# Nanobody variants against the glutaredoxin-like protein C5orf63 homolog

The target is the glutaredoxin-like protein C5orf63 homolog from Euteleostomi.

Target sequence: MLWFQGKSLQIAKSSFGLLRNLSASNRALPVLTLFTKAPCPLCDEAKEVLQPYKDRFILQEVDITLPENSTWYERYKFDIPVFHLNGQFLMMHRVNTSKLEKQLRKLEQQVLATN

Starting nanobody, numbered sequentially along the chain: EVQLLESGGGEVQPGGSLRLSCAASGFTLSEYIASWYRQAPGKQREWVSTINQEGDTSYAESVKGRFTISRDNAKNTLYLQMSSLRAEDTAVYYCAAMWVPSGDIIYGPESFITYWGQGTLVTVKP

Modelled complex:
Amino acid sequence: MLWFQGKSLQIAKSSFGLLRNLSASNRALPVLTLFTKAPCPLCDEAKEVLQPYKDRFILQEVDITLPENSTWYERYKFDIPVFHLNGQFLMMHRVNTSKLEKQLRKLEQQVLATN
Amino acid sequence: EVQLLESGGGEVQPGGSLRLSCAASGFTLSEYIASWYRQAPGKQREWVSTINQEGDTSYAESVKGRFTISRDNAKNTLYLQMSSLRAEDTAVYYCAAMWVPSGDIIYGPESFITYWGQGTLVTVKP
């Protein structure tokens, strides 16, 4: 829908063609959502495993203990950390780097194909 | 009508083994993320092990190397093979199956479905 950013953590629709082919800044990075709480040592460990991938997604953290997230709390309270990629469930409890790599490559290929 | 029915709990000596079963009816278990949880007296429920739709398994650190999760798709049944049991493994064990939505649309939490069993008690006697 909308293009809100124009720098290092930028999101851009893949339909913006050749004239917007400025490095990766004009391409929408997928959003990796981490459902978490404080404290969460397993969530901290998961973020360390994710460090090699940090430039391939935008990390969004959702604290399930906040009142506005109570339905996510009821869903995920026993399963944290939980990850969604572009709003769709990806993995939980532990980072599965093979699954993450596969899904990132698939999304990256889709962006290139729509250009 | 959807059911998850655990069985196989009981009393066992330290170092012993038990195999828990969770028979699913009313849905196809292999289309769900299937997990075992446990709740010891006075403690909150904690995750034990998961097998996803692709058959990938994962375990909590406290049970890794001692417990094995598996699924028999023909019997629509989830299993937990527990060995080298310790007193701290004493708990009510629950199976659960979580259906996650698929497709190109962003889903809220109301689009997910989780089914729980009633639990089976495992007691590791001193």
């Amino acid at each position: 829908m909308l293009w809100f950013q124009g720098k290092s953590l930028q999101i851009a629709k893949s339909s913006f063609g050749l004239l917007r082919n400025l490095s990766a800044s004009n391409r929408a990075l997928p959003v990796l959502t981490l459902f978490t709480k404080a404290p969460c040592p397993l969530c901290d460990e998961a973020k360390e495993v994710l460090q090699p991938y940090k430039d391939r997604f935008i990390l969004q953290e959702v604290d399930i203990t906040l009142p506005e997230n109570s339905t996510w709390y009821e869903r995920y309270k026993f399963d944290i950390p939980v990850f969604h990629l572009n709003g769709q469930f990806l993995m939980m409890h532990r980072v599965n780097t093979s699954k993450l790599e596969k899904q990132l490559r698939k999304l990256e290929q889709q962006v290139l194909a729509t250009n | 009508e959807v059911q998850l029915l655990e069985s196989g709990g009981g009393e066992v000596q330290p170092g012993g083994s038990l195999r828990l079963s969770c028979a699913a009816s009313g849905f196809t278990l292999s289309e769900y993320i299937a997990s075992w949880y446990r709740q010891a007296p006075g403690k909150q429920r904690e995750w034990v092990s998961t097998i996803n739709q692709e058959g990938d398994t994962s375990y909590a650190e406290s049970v890794k190397g001692r417990f094995t999760i598996s699924r028999d798709n023909a019997k629509n049944t989830l299993y937990l093979q527990m060995s080298s049991l310790r007193a701290e493994d004493t708990a009510v064990y629950y199976c659960a199956a979580m259906w996650v939505p698929s497709g190109d649309i962003i889903y809220g939490p109301e689009s997910f479905i989780t089914y729980w069993g009633q639990g089976t008690l495992v007691t590791v006697k001193p």

None of these binders has been made or tested; all structures and binding effects are computed.

## Trial 1: I to V at position 105, Y to V at position 107

The variant with valine at both CDR3 positions is a stronger predicted binder than the starting design. Binder Y107 only grazes target W72 and G87, whereas V107 forms a backbone-to-backbone hydrogen bond with G87. Position 105 remains in light contact with target Q88. Valine favors an extended backbone, which may support the new bond, although neither mutation is tried alone. The variant becomes the current lead despite losing the packing of binder M98 on target F89 and binder F112 on target H84.

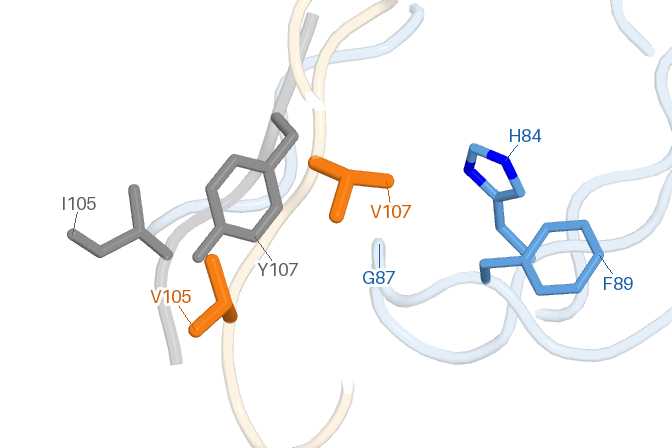
Y to V at position 107 and I to V at position 105, with old side chains gray, new ones orange, and target H84, G87 and F89 blue. In every panel, a dashed line is a polar contact in that particular model; some don't hold up in repeat predictions, and the text doesn't count them.

## Trial 2: E to T at position 54, I to L at position 106

These mutations, in CDR2 and CDR3 respectively, are predicted to make the binder far inferior to the current lead. Binder E54 lightly touches target K99, while T54 has no stable contact. Binder I106 rests against target G87, which L106 only brushes. Binder V107 gains packing on target H84, but binder T50 loses it on target H93. Either the missing negative charge or the looser fit could be responsible.

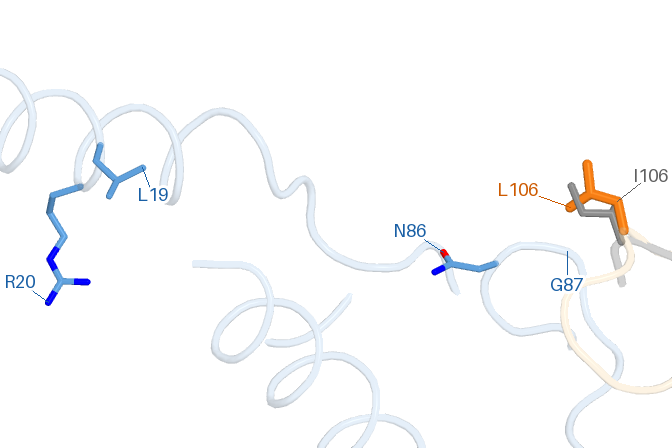
I to L at position 106, with target L19, R20, N86 and G87.

## Trial 3: E to W at position 54

The computed effect of tryptophan at this CDR2 position is strongly unfavorable for binding. Like the glutamate, W54 makes only marginal contact with target K99, but the pose shifts. Binder T50 and F112 lose their packing on target H93 and F89, respectively, and binder Y59 loses its backbone hydrogen bond to target R94. A bulky, neutral ring appears to be a poor substitute for an acid near this lysine.

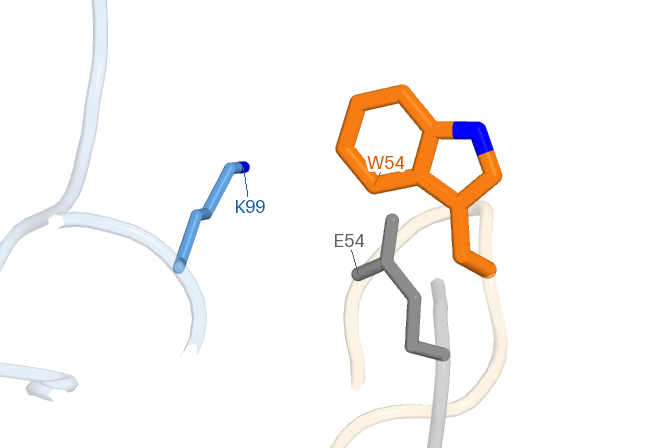
E to W at position 54, with target K99.

## Trial 4: G to T at position 108, I to T at position 113

With threonine at both CDR3 positions, predicted affinity moves upward, and the variant becomes the current lead. Binder position 108 grazes target W72 before and after, and position 113 has no lasting target contact in either form. The contacts do not explain the gain.

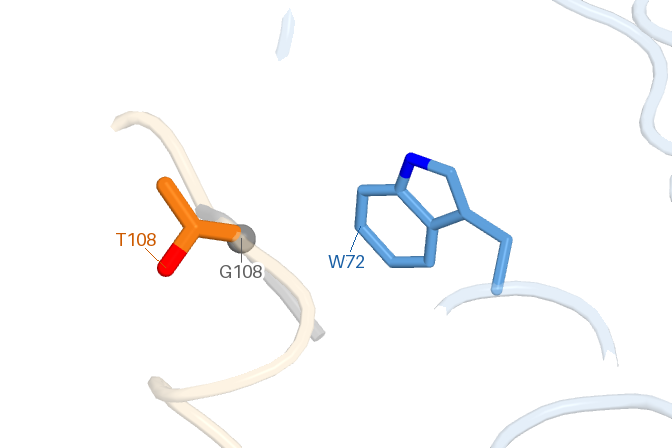
G to T at position 108, with target W72.

## Trial 5: I to F at position 33, T to M at position 108

This variant is a much weaker predicted binder than the current lead. In CDR1, I33 packs against target F89, and the larger F33 also reaches target M92. In CDR3, M108 skims target W72 as threonine does. Binder W47 and V107 gain packing, but the hydrogen bond from binder D56 to target N96 disappears. The aromatic ring may alter how the surfaces seat together, though its effect is not isolated.

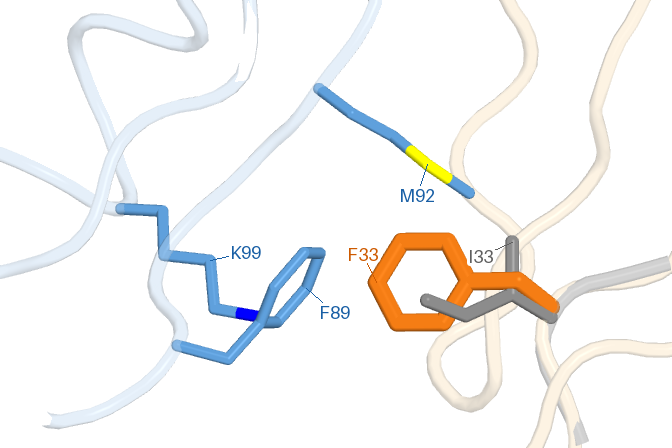
I to F at position 33, with target F89, M92 and K99 and the old binder superposed on the new pose.

## Trial 6: E to S at position 54, P to W at position 109

In modelled binding, this pair leaves the binder far inferior to the current lead. In that lead, binder E54 forms a salt bridge with target K99, while P109 in CDR3 sits against target T71 and W72 and makes a backbone hydrogen bond to target R75. The variant cannot be placed reliably, so its contacts are unknown. Serine removes the charge and tryptophan replaces a compact, rigid ring; either could matter.

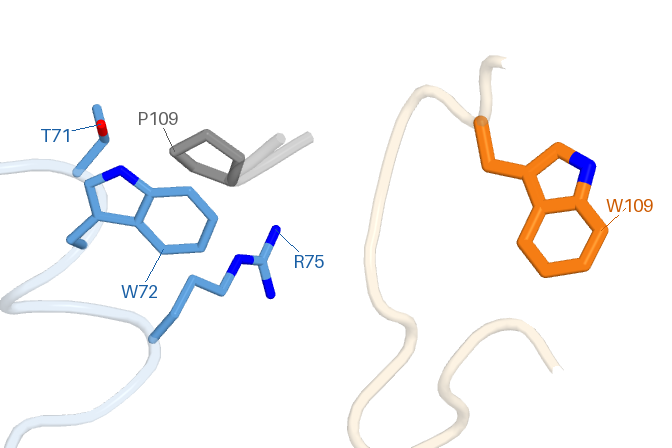
P to W at position 109, overlaid on the earlier design's pose, with target T71, W72 and R75.

## Trial 7: Y to Q at position 59, T to V at position 108

The predicted effect of these mutations is highly unfavorable for binding. In the current lead, Y59 in CDR2 makes a backbone hydrogen bond to target R94, and binder T108 lightly touches target W72. No dependable pose emerges for the variant. A backbone bond need not require tyrosine, and valine is close to threonine in size, so the old contacts do not account for so large a loss.

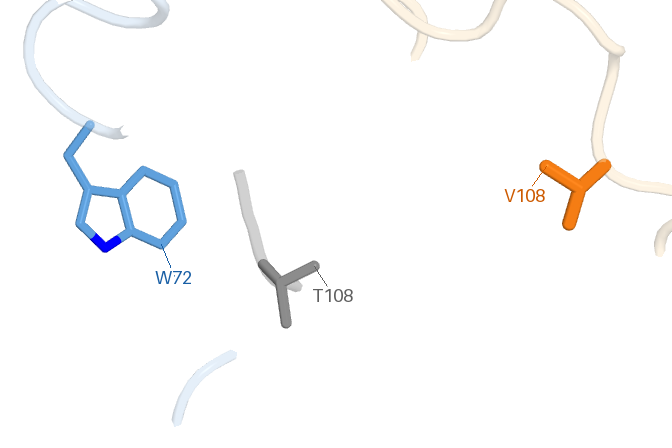
T to V at position 108, overlaid on the earlier design's pose, with target W72.

## Trial 8: T to V at position 108, P to Y at position 109

Under these adjacent CDR3 mutations, computed affinity falls sharply. Binder T108 has little contact to lose, whereas P109 fits against the target helix at T71, W72 and R75. The variant's placement is uncertain. Proline may hold the loop in a shape that suits this helix, but V108 also appears in trial 7 and may share the responsibility.

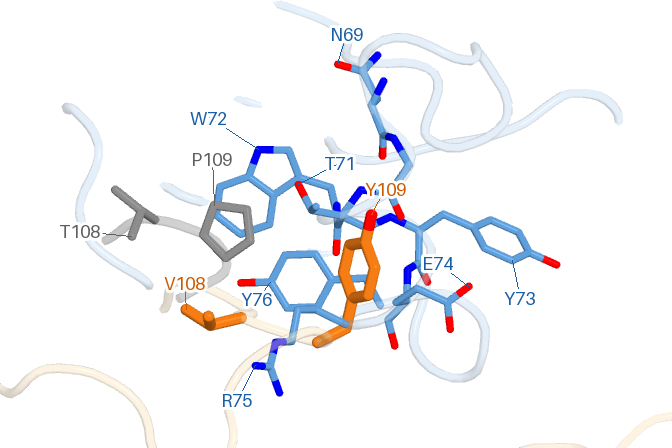
P to Y at position 109 and T to V at position 108, overlaid on the earlier design's pose, with target N69 through Y76.

## Trial 9: F to I at position 112

The variant with isoleucine at this CDR3 position is a stronger predicted binder than the current lead and replaces it. Binder F112 packs against target W72, R75 and Y76, and I112 retains R75 and Y76. Binder V107 now packs against target W72 and Q88, and binder M98 against target Y76, although binder D56 loses its hydrogen bond to target N96. The smaller hydrophobic side chain probably lets its neighbors settle closer to the target.

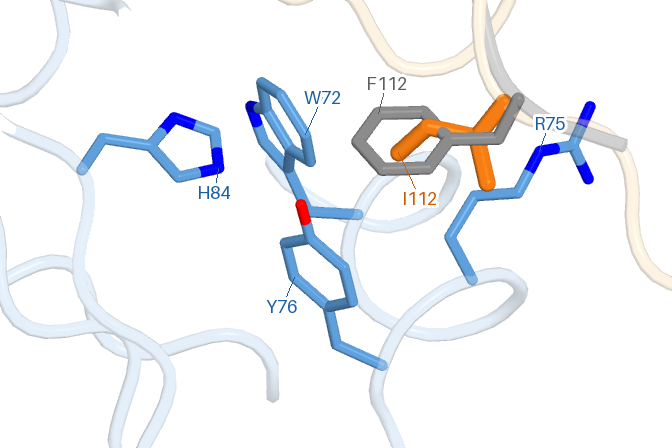
F to I at position 112, with target W72, R75, Y76 and H84.

## Trial 10: P to K at position 101, P to V at position 109

Replacing both CDR3 prolines is expected to make binding far inferior to that of the current lead. Binder P101 only brushes target F89, while P109 engages target T71, W72 and R75. The new residues cannot be located with confidence. Every replacement of P109 so far accompanies a large loss, which suggests a need for proline, although each comes with another mutation.

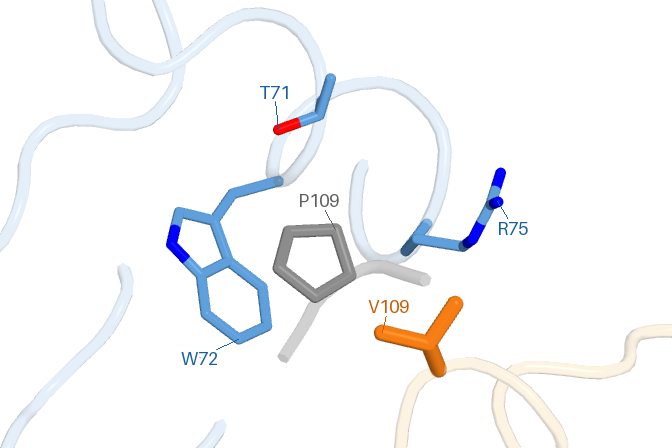
P to V at position 109, overlaid on the earlier design's pose, with target T71, W72 and R75.

## Trial 11: D to E at position 104

The modelled effect of this CDR3 mutation is roughly neutral for binding, and the current lead stays. Binder D104 scarcely reaches target Q88, whereas the longer E104 packs against it with the same charge. The closer contact apparently adds little.

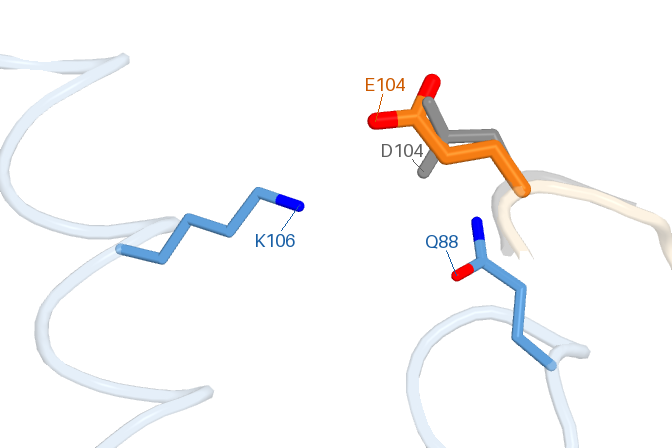
D to E at position 104, with target Q88 and K106.

## Trial 12: T to M at position 108, E to D at position 110

Under these CDR3 mutations, predicted affinity hardly moves, and neither is kept. Binder positions 108 and 110 remain in slight contact with target W72 and R75, respectively, while binder V107 loses its packing on W72. The tolerance of M108 here points to binder F33 as the likelier cause of the loss in trial 5.

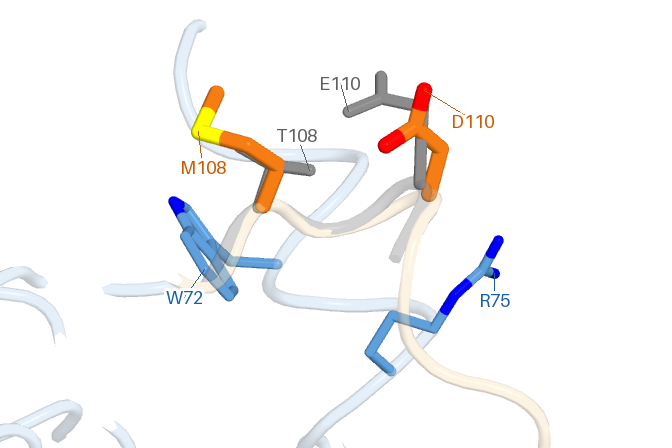
T to M at position 108 and E to D at position 110, with target W72 and R75.

## Trial 13: G to T at position 103, V to T at position 105

This CDR3 variant is essentially no different from the current lead in predicted binding and is not retained. Before and after, binder position 103 grazes target Q88, and position 105 grazes target G87 and Q88. Such peripheral sites seem to accept small polar side chains.

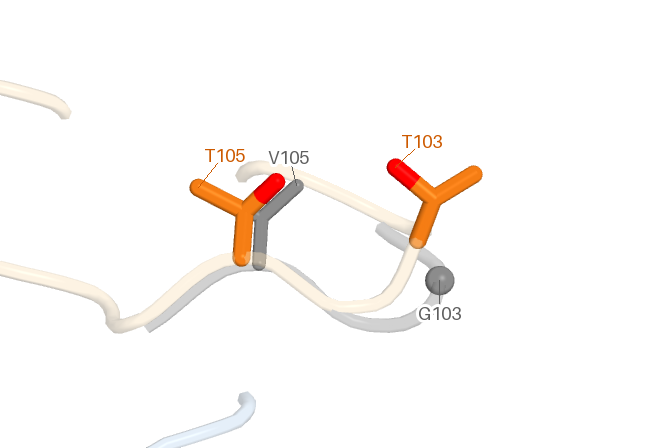
V to T at position 105 and G to T at position 103, with the old binder superposed on the new pose and no target residue near enough to draw.

## Trial 14: S to G at position 58, I to T at position 106

In computed binding, these mutations put the binder about on par with the current lead, which stays. Position 58 in CDR2 has no persistent target contact as either residue. In CDR3, the packing of I106 against target G87 fades to a light touch with threonine. That packing appears dispensable, which makes the removal of binder E54 the more plausible problem in trial 2.

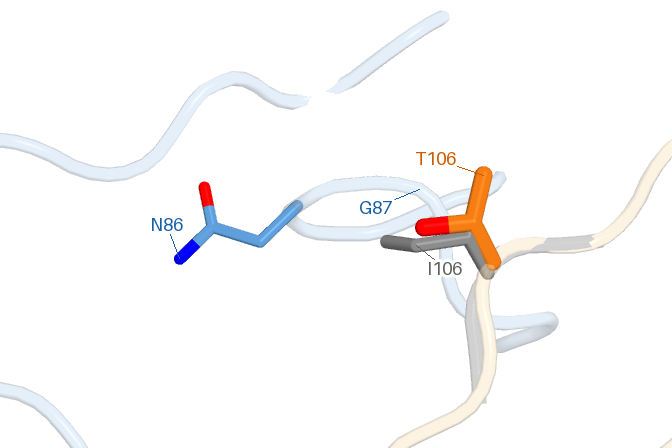
I to T at position 106, with target N86 and G87.

## Trial 15: G to N at position 103, V to L at position 105

The predicted effect of this CDR3 pair is about neutral, and it is not carried forward. Binder N103 loses the glycine's faint contact with target Q88, and L105 brushes target G87 and Q88 as valine does. Elsewhere, binder K64 comes near the similarly charged target R94 without an evident net cost.

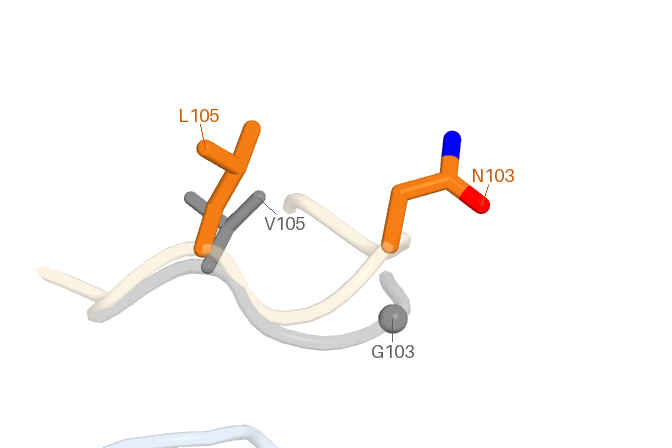
V to L at position 105 and G to N at position 103, with no target residue near enough to draw.

## Trial 16: N to D at position 52, D to S at position 104

With these mutations, modelled affinity stays about level, and the current lead is unchanged. In CDR2, N52 lightly touches target K99, and D52 forms a salt bridge with it. In CDR3, S104 grazes target Q88 as aspartate does. The cost of desolvating the charges may cancel the benefit of the bridge, or the two mutations may offset each other.

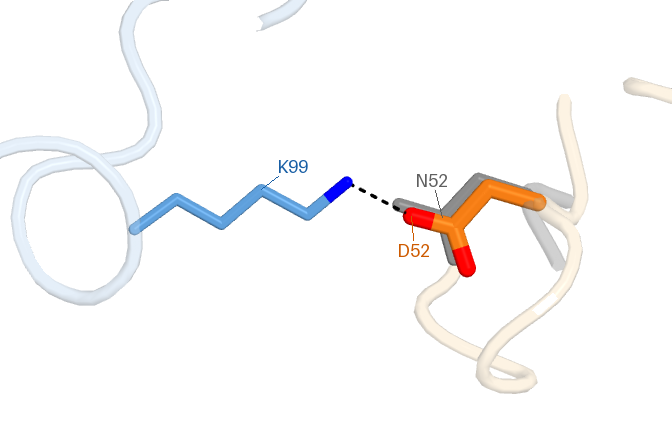
N to D at position 52, with target K99.

## The final design and what the predictions favor

The best design is the trial 9 variant, which ranks far above the start in predicted binding and has a confidently modelled interface. It carries I to V at position 105, Y to V at position 107, G to T at position 108, F to I at position 112 and I to T at position 113.

Final sequence: EVQLLESGGGEVQPGGSLRLSCAASGFTLSEYIASWYRQAPGKQREWVSTINQEGDTSYAESVKGRFTISRDNAKNTLYLQMSSLRAEDTAVYYCAAMWVPSGDVIVTPESITTYWGQGTLVTVKP

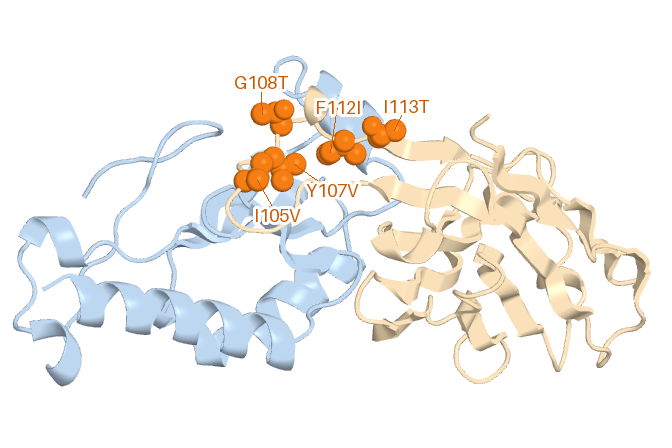
The whole final complex, with the target pale blue, the binder pale orange and side chains that differ from the start as orange spheres.

The predictions favor compact, nonpolar CDR3 side chains against the target's W72 helix and F89 strand. Binder V107 pairs its backbone with target G87 and packs against target W72, H84, Q88 and F89. Binder P109 fits against target T71 and W72, and isoleucine at position 112 suits the surface at target R75 and Y76 better than phenylalanine does. Only this last gain is traced to a single mutation. Binder I33 and V100 cover target F89, while binder M98 meets target Y76 and M92.

Other contacts come from positions that are never varied, so their preferences are inferred from structure alone. Binder Y37, R45 and W116 place large side chains against target F78, with Y37 also hydrogen bonding to target D79. The aromatic W47 and polar T50 of the binder engage target H93, and binder E61 forms a salt bridge with target R94.

The predictions also favor keeping binder E54 near target K99, and they disfavor tryptophan there. On the evidence of paired mutations, they argue against replacing P109, placing phenylalanine at position 33, or combining Q59 with V108. In the final design, binder positions 103 to 105 tolerate the substitutions tried, and added packing or another salt bridge does not necessarily raise predicted affinity.